Mutating a minibinder against a bacterial globin

The target was a bacterial globin with this sequence: MELSDEQKELFASYRVGDTQYQLAGGEEGCFKLANDFYDQMETLEETQHILSLHPNNLEESRDKLARFLCFYLNGPHLYQEKYGNIQLGAAHAHIPIGSAERDAWLFCMARALDAQPWDQNFKEFLFIRFQTPAHRIQNRP

The starting design was a helical minibinder of 76 residues: MKPLWKLQYEVKRLAGKVYDVALNSGNKELLDEYVDRFEKKYEEVAALMTEEEREDFDDLIDLGDVFYEFVKKKRR

The two are predicted to dock like this:
Amino acid sequence: MELSDEQKELFASYRVGDTQYQLAGGEEGCFKLANDFYDQMETLEETQHILSLHPNNLEESRDKLARFLCFYLNGPHLYQEKYGNIQLGAAHAHIPIGSAERDAWLFCMARALDAQPWDQNFKEFLFIRFQTPAHRIQNRP
Amino acid sequence: MKPLWKLQYEVKRLAGKVYDVALNSGNKELLDEYVDRFEKKYEEVAALMTEEEREDFDDLIDLGDVFYEFVKKKRR
Repeated sequence: MELSDEQKELFASYRVGDTQYQLAGGEEGCFKLANDFYDQMETLEETQHILSLHPNNLEESRDKLARFLCFYLNGPHLYQEKYGNIQLGAAHAHIPIGSAERDAWLFCMARALDAQPWDQNFKEFLFIRFQTPAHRIQNRP
Repeated sequence: MKPLWKLQYEVKRLAGKVYDVALNSGNKELLDEYVDRFEKKYEEVAALMTEEEREDFDDLIDLGDVFYEFVKKKRR
């Protein structure tokens, strides 16, 4: 994505220490984002297919995403503490995930981010960061 | 010995410190010192990871173009 020089400096400042984690509201904020993400997935017509790729009970999925977000935003490695090493590709190898599934996942995240009381520049920064795990998980065109 | 994820956390903290020094110190010698500390720690921890674990870790902490291009620009 093409960024202005001012955006580059601002975005670099988010990478200092645990700034992303603190701006997101710490553990509580990361957990809220994860739960809002799955609330979107459960309610939107466009996302019912990717919802069907999950277990019926989303409790573990919500917890895994919440803890992944703590790690991803440079907070504590709460995912690894509970679930072990992160293995994005291997964990999804048995699920057909193409560009339609990736984009639906990103759609849920965009709507969850929009619901947060965070600065718009920070939301844009995070949405750019979420492109990486979304593309990492994709295993089909 | 610490679990791998705790060692990975230490690497991420050093990366974040490099950004802090690069943005806020104006001291290129200090930046070089912290880049050296980061690289040494990264190599120690990378030796404990499989290739797939390392690729996942590098991507997930934005190591590579984002980090090294930014640091190279500030070291010049």

Every structure and outcome described here was predicted by computer, and none was measured in a binding experiment.

The binder sat against the globin mainly through helices 1 and 3. On helix 1, W5, Y9 and K12 gathered around target H77, while Y19, D20 and L23 covered the target stretch from A12 to V16. On helix 3, L60 nestled among the target's hydrophobic F68, F71, Y72 and L88, and D59 lay against target T132. Salt bridges joined binder D56 to target R136, binder D62 to target R15 and R129, and binder K74 to target E9. Each mutant was made from the running best and compared with it, beginning with this design.

1. The first mutant combined L60→R and D62→Q, and the modelled interaction got much weaker. The binder could no longer be placed reliably on the target, so there were no new contacts to read. A charge had entered a hydrophobic patch, and the loop after helix 3 had lost the acid that paired with target R15 and R129. Either change could have done the damage, and the starting design remained the running best.

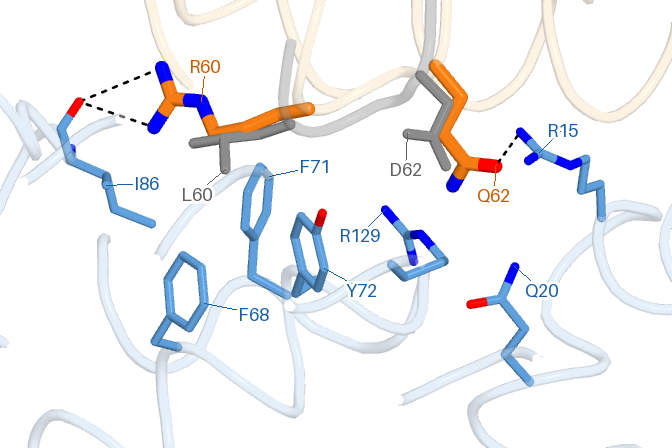
Binder L60→R and D62→Q near target R15, F68, F71, Y72 and R129, with old side chains gray, new ones orange and target residues blue. Dashes in these pictures mark polar contacts in a single prediction; the text follows the consensus of the predictions, so the two can differ.

2. K6→E, in helix 1, made the modelled interaction much stronger. The lysine had made no lasting contact, and the glutamate only grazed target H77. Nearby, binder Y9 gained contact with target F71 and a hydrogen bond to the backbone of target G75, although binder W5 and K12 lost hydrogen bonds. Direct contact explains little of so large a gain, but the charge reversal may have helped this end of the helix settle. The mutant became the running best.

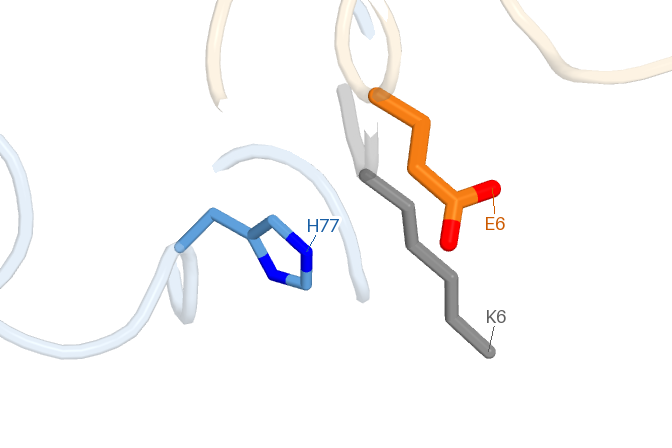
Binder K6→E beside target H77.

3. With D59→I, in helix 3, the modelled interaction got stronger. The aspartate had rested against target T132 and R136, and isoleucine kept those neighbours while also reaching target L88 and P133. Leucine and proline offer nonpolar surface, which probably suited a hydrocarbon side chain better than an acid that is costly to shield from water. Binder E52 also gained a salt bridge to target R136. The mutation was carried forward.

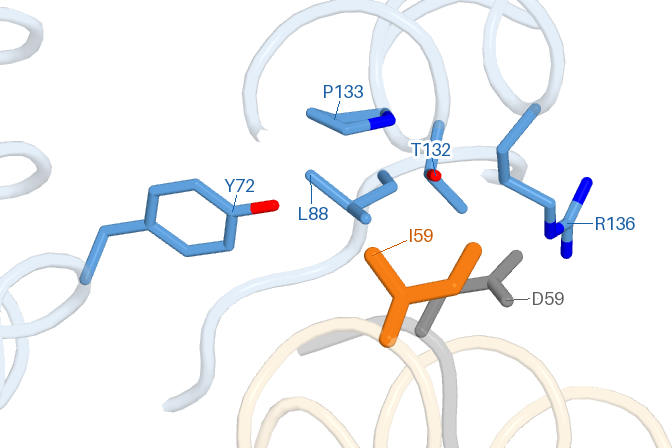
Binder D59→I among target L88, T132, P133 and R136.

4. Pairing W5→Y with G16→A, both in helix 1, strengthened the modelled interaction. Tyrosine lay against target H77 and Q80, as tryptophan had. Alanine preserved the backbone hydrogen bond to target G17 and added packing against that residue; it also generally favors a helix more than glycine does. Neither mutation was tried alone, so the credit could not be divided. Both joined the running best.

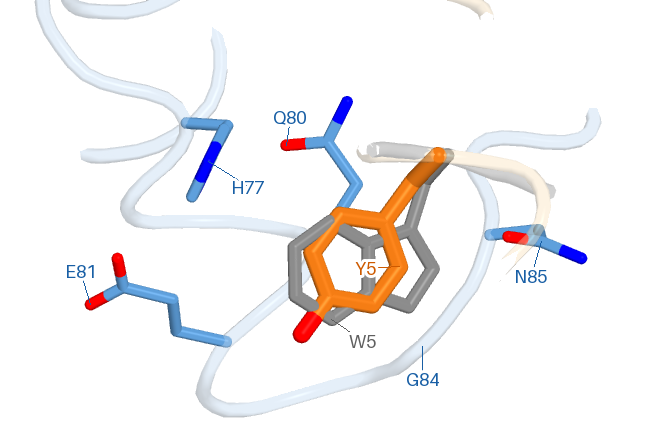
Binder W5→Y with target H77, Q80 and E81.

5. The modelled interaction weakened when A16→S and L60→M were made together. Serine stayed against target G17, but the backbone hydrogen bond was gone. Methionine still met target F68, F71 and I86 but missed L88, which the leucine had reached. A poorer fit at either site could have been responsible, and both mutations were dropped.

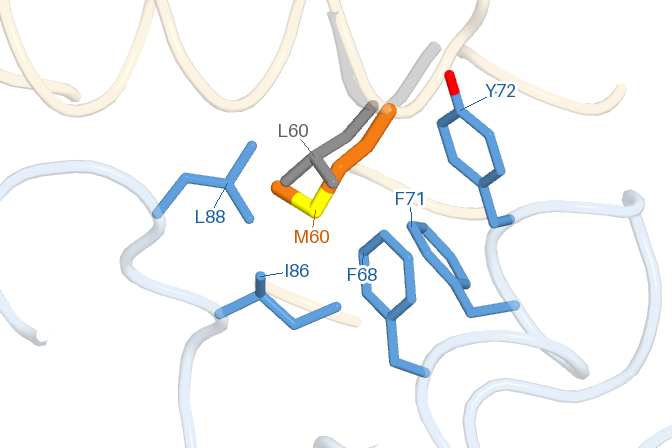
Binder L60→M amid target F68, F71, Y72, I86 and L88.

6. K12→A left the modelled interaction about the same. This helix 1 lysine had touched target F71 and hydrogen-bonded to target N74 and the Y72 backbone, whereas alanine held no contact. However, the lysine had also sat close to the positive charge of target R129. Relief of that repulsion, with a new hydrogen bond from binder R13 to the backbone of target N74, may have offset the losses. The running best kept K12.

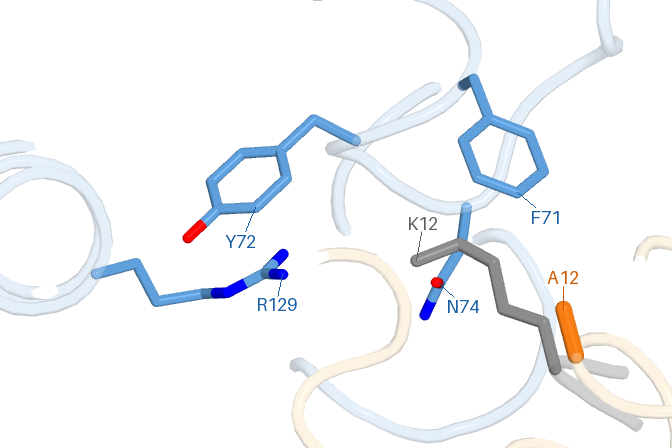
Binder K12→A near target F71, Y72, N74 and R129.

7. V66→W, in helix 4, made no clear difference to the modelled interaction. Valine had only brushed target R15, and the larger tryptophan lay against it. An aromatic ring can pair well with arginine, but here the added contact brought no evident benefit, and the mutation was not kept.

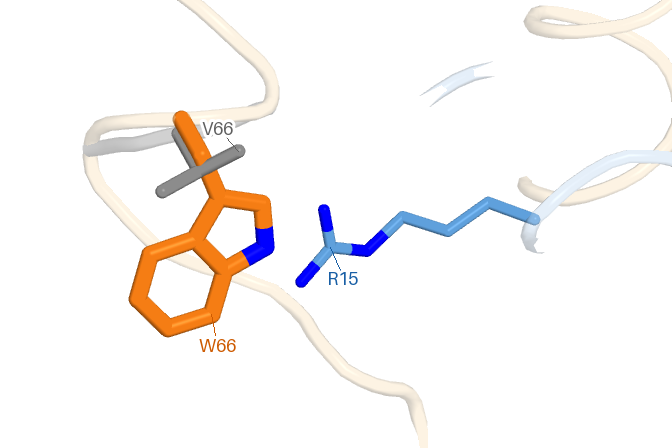
Binder V66→W next to target R15.

8. After L60→I, the modelled interaction was weaker. Isoleucine retained target F71 and I86, and gained target Y72 and a backbone hydrogen bond to target R129, but lost target F68 and L88. Farther off, binder E6 lost its hydrogen bond to target H77. Isoleucine is the same size as leucine but branches closer to the backbone, so its shape may have been awkward here. Leucine stayed.

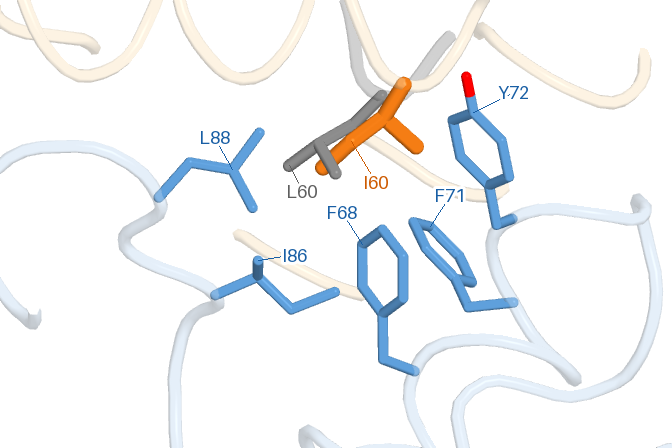
Binder L60→I among target F68, F71, Y72, I86 and L88.

9. The modelled interaction was essentially unchanged by K73→Q. This helix 4 lysine had made only glancing contact with target D5, and glutamine made none that persisted. The opposite charges had apparently contributed little at this edge of the interface. The running best was left as it was.

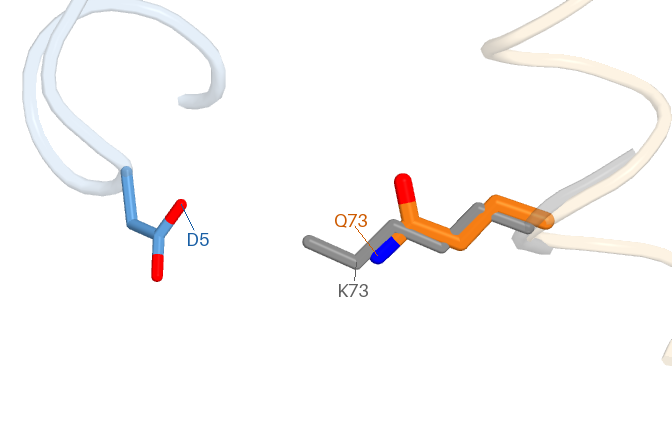
Binder K73→Q near target D5.

10. With E55→Q, in helix 3, the modelled interaction held about level. Glutamate had formed a salt bridge with target R136, which the neutral glutamine scarcely reached. Binder E52 and D56 also paired with that arginine in the running best, perhaps making E55 dispensable. The mutation was not adopted.

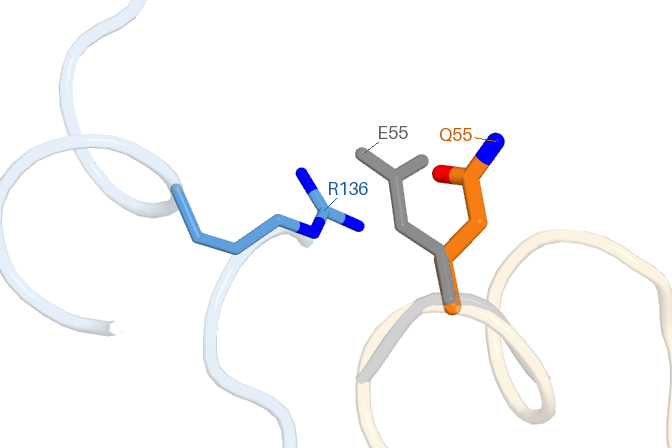
Binder E55→Q beside target R136.

11. D56→K, also in helix 3, weakened the modelled interaction. Aspartate had leaned on target L88, hydrogen-bonded to its backbone and formed a salt bridge with target R136. Lysine kept only a faint contact with L88, and binder E52 lost its own bridge to R136. A positive side chain probably suited neither the backbone site nor the nearby arginine, and D56 was retained.

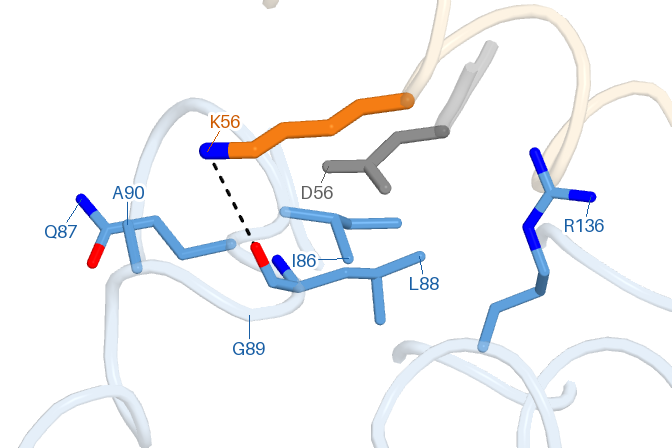
Binder D56→K with target I86 through A90 and R136.

12. K73→T neither strengthened nor weakened the modelled interaction appreciably. The shorter threonine gave up the lysine's marginal contact with target D5 and found no replacement. Like the glutamine mutant, it suggested that this position mattered little, and it was set aside.

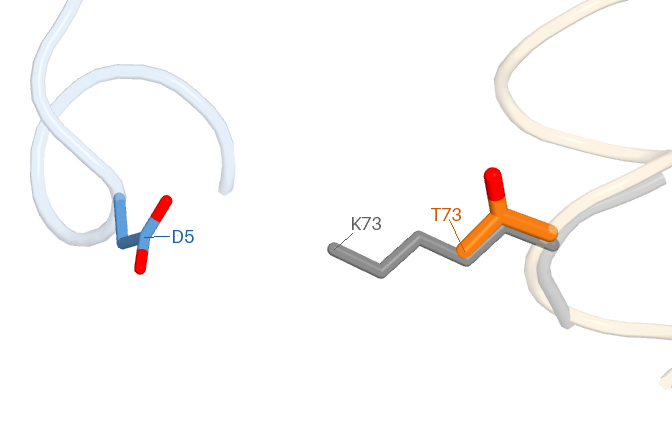
Binder K73→T near target D5.

13. Together, D62→Y and K73→D made the modelled interaction weaker. Tyrosine spread across target R15, F125 and R129 and made a backbone hydrogen bond with R15, but the salt bridges to both arginines disappeared. Binder D73 had no stable contact. Since position 73 had tolerated other changes, the lost charge at 62 was the likelier cause, though an acid near target D5 could also have contributed. Neither mutation was kept.

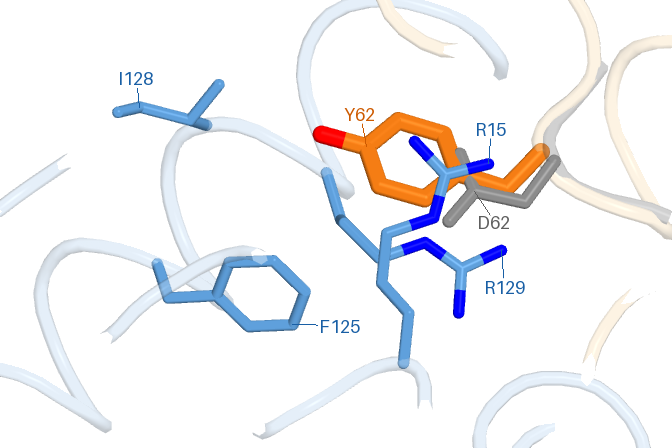
Binder D62→Y among target R15, F125, I128 and R129.

14. Y9→R, in helix 1, gave a weaker modelled interaction. Tyrosine had touched target F71 and H77 and hydrogen-bonded to the backbone of target G75. Arginine engaged only H77, albeit with a hydrogen bond. A long, positive side chain may have been unwelcome here, which would agree with the gain from K6→E one turn away. The running best kept Y9.

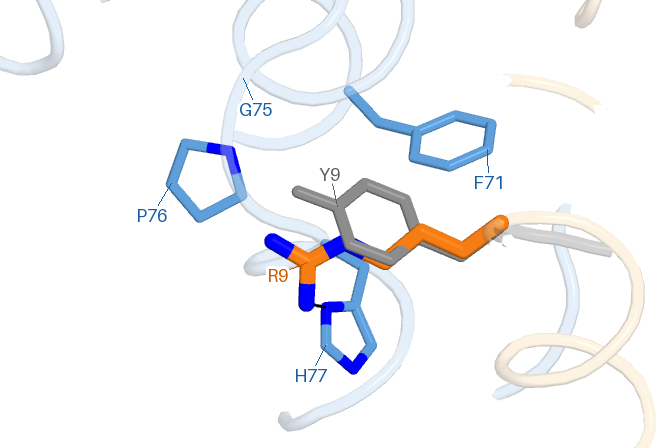
Binder Y9→R with target F71, G75, P76 and H77.

15. The mutant carrying Y19→Q and L23→F, both in helix 1, showed a weaker modelled interaction. Glutamine stayed on target R15 but lost the tyrosine's contacts with target A12 and V16. Phenylalanine extended beyond target A12 and S13 to E9 and V16, while binder K74 lost its salt bridge to target E9. Either less nonpolar cover at 19 or crowding at 23 could explain the result. Both mutations were discarded.

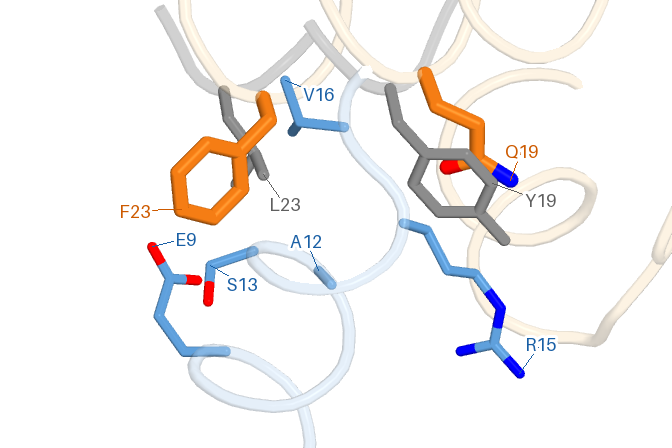
Binder Y19→Q and L23→F along target E9, A12, S13, R15 and V16.

16. When Y9→G was combined with L60→S, the modelled interaction stayed much as it was. Glycine hardly reached target H77. Serine lost target F68, I86 and L88, but touched target F71 and Y72 and made a backbone hydrogen bond to target R129. Binder Y5 and A16 gained contacts, hinting at a compensating shift, yet the contacts do not really explain why losing so much side chain cost so little. The running best did not change.

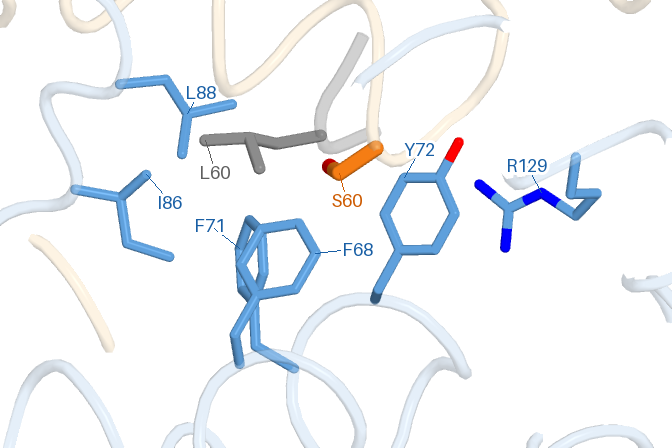
Binder L60→S with target F68, F71, Y72, I86, L88 and R129.

17. The modelled interaction got weaker with Y5→H. Tyrosine had spanned target H77 and Q80, whereas histidine met only Q80. Binder E6 also stopped resting against H77, and binder Y9 lost its hydrogen bond to target G75. The smaller, more polar ring probably covered this surface less well than tyrosine or tryptophan, and Y5 stayed.

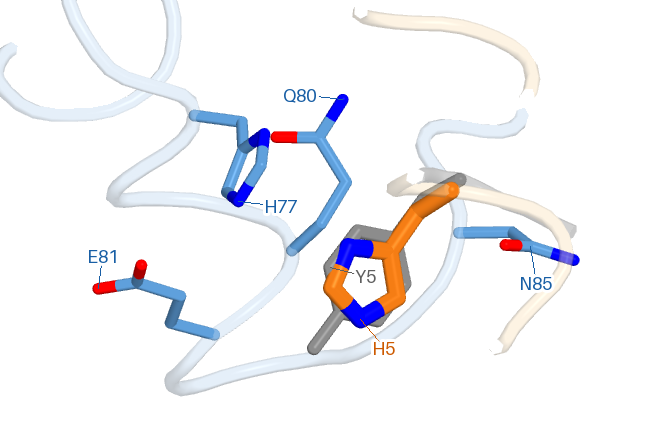
Binder Y5→H near target H77, Q80, E81 and N85.

18. On its own, L60→M weakened the modelled interaction. Methionine kept target F68, F71 and I86 and traded target L88 for Y72, while binder Y9 again lost its bond to target G75. The flexible, unbranched chain may have fitted less comfortably than leucine. This mutation could therefore have accounted for mutant 5, leaving the effect of A16→S unknown. It was not carried forward.

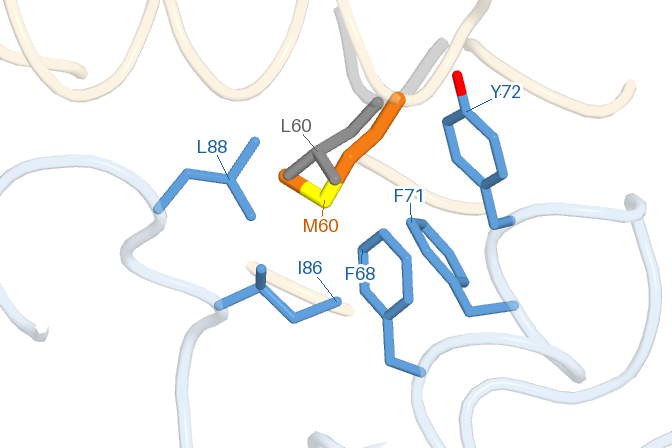
Binder L60→M with target F68, F71, Y72, I86 and L88.

The best design overall carried W5→Y, K6→E, G16→A and D59→I. Its interface was predicted with confidence, and its modelled interaction was much stronger than that of the starting design.

Its sequence was: MKPLYELQYEVKRLAAKVYDVALNSGNKELLDEYVDRFEKKYEEVAALMTEEEREDFDILIDLGDVFYEFVKKKRR

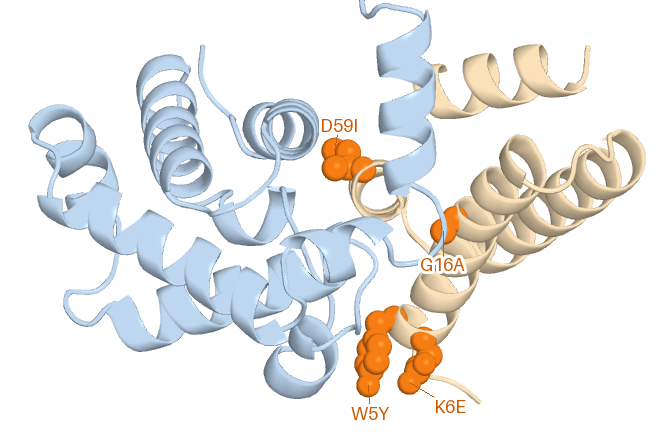
The whole final complex, with the target pale blue, the binder pale orange and the side chains that differ from the start shown as orange spheres.

Along binder helix 1, the predictions favored tyrosines at 5 and 9 and glutamate at 6, all facing target H77. Replacing lysine at 6 gave the largest gain, while arginine at 9 and histidine at 5 were disfavored. Alanine at 16 was favored in company with Y5, and Y19 with L23 suited the surface around target A12 better than glutamine with phenylalanine.

On helix 3 and the following loop, the predictions favored a nonpolar centre flanked by acids. That meant isoleucine at binder position 59, against target L88 and P133, and leucine at 60, among target F68, F71, I86 and L88. Hydrophobicity alone was not enough at 60, since isoleucine and methionine both did worse, and bulk was not always required, since serine was tolerated alongside Y9→G. Aspartates at binder positions 56 and 62 matched the target's arginines, though the evidence for 62 came only from double mutants.

The changes to avoid there, by these predictions, were a positive charge at 56, loss of the acid at 62 and, above all, that loss combined with arginine at 60. The mutations tried at binder positions 12, 55, 66 and 73 made little difference, even when they added or removed an attractive-looking contact.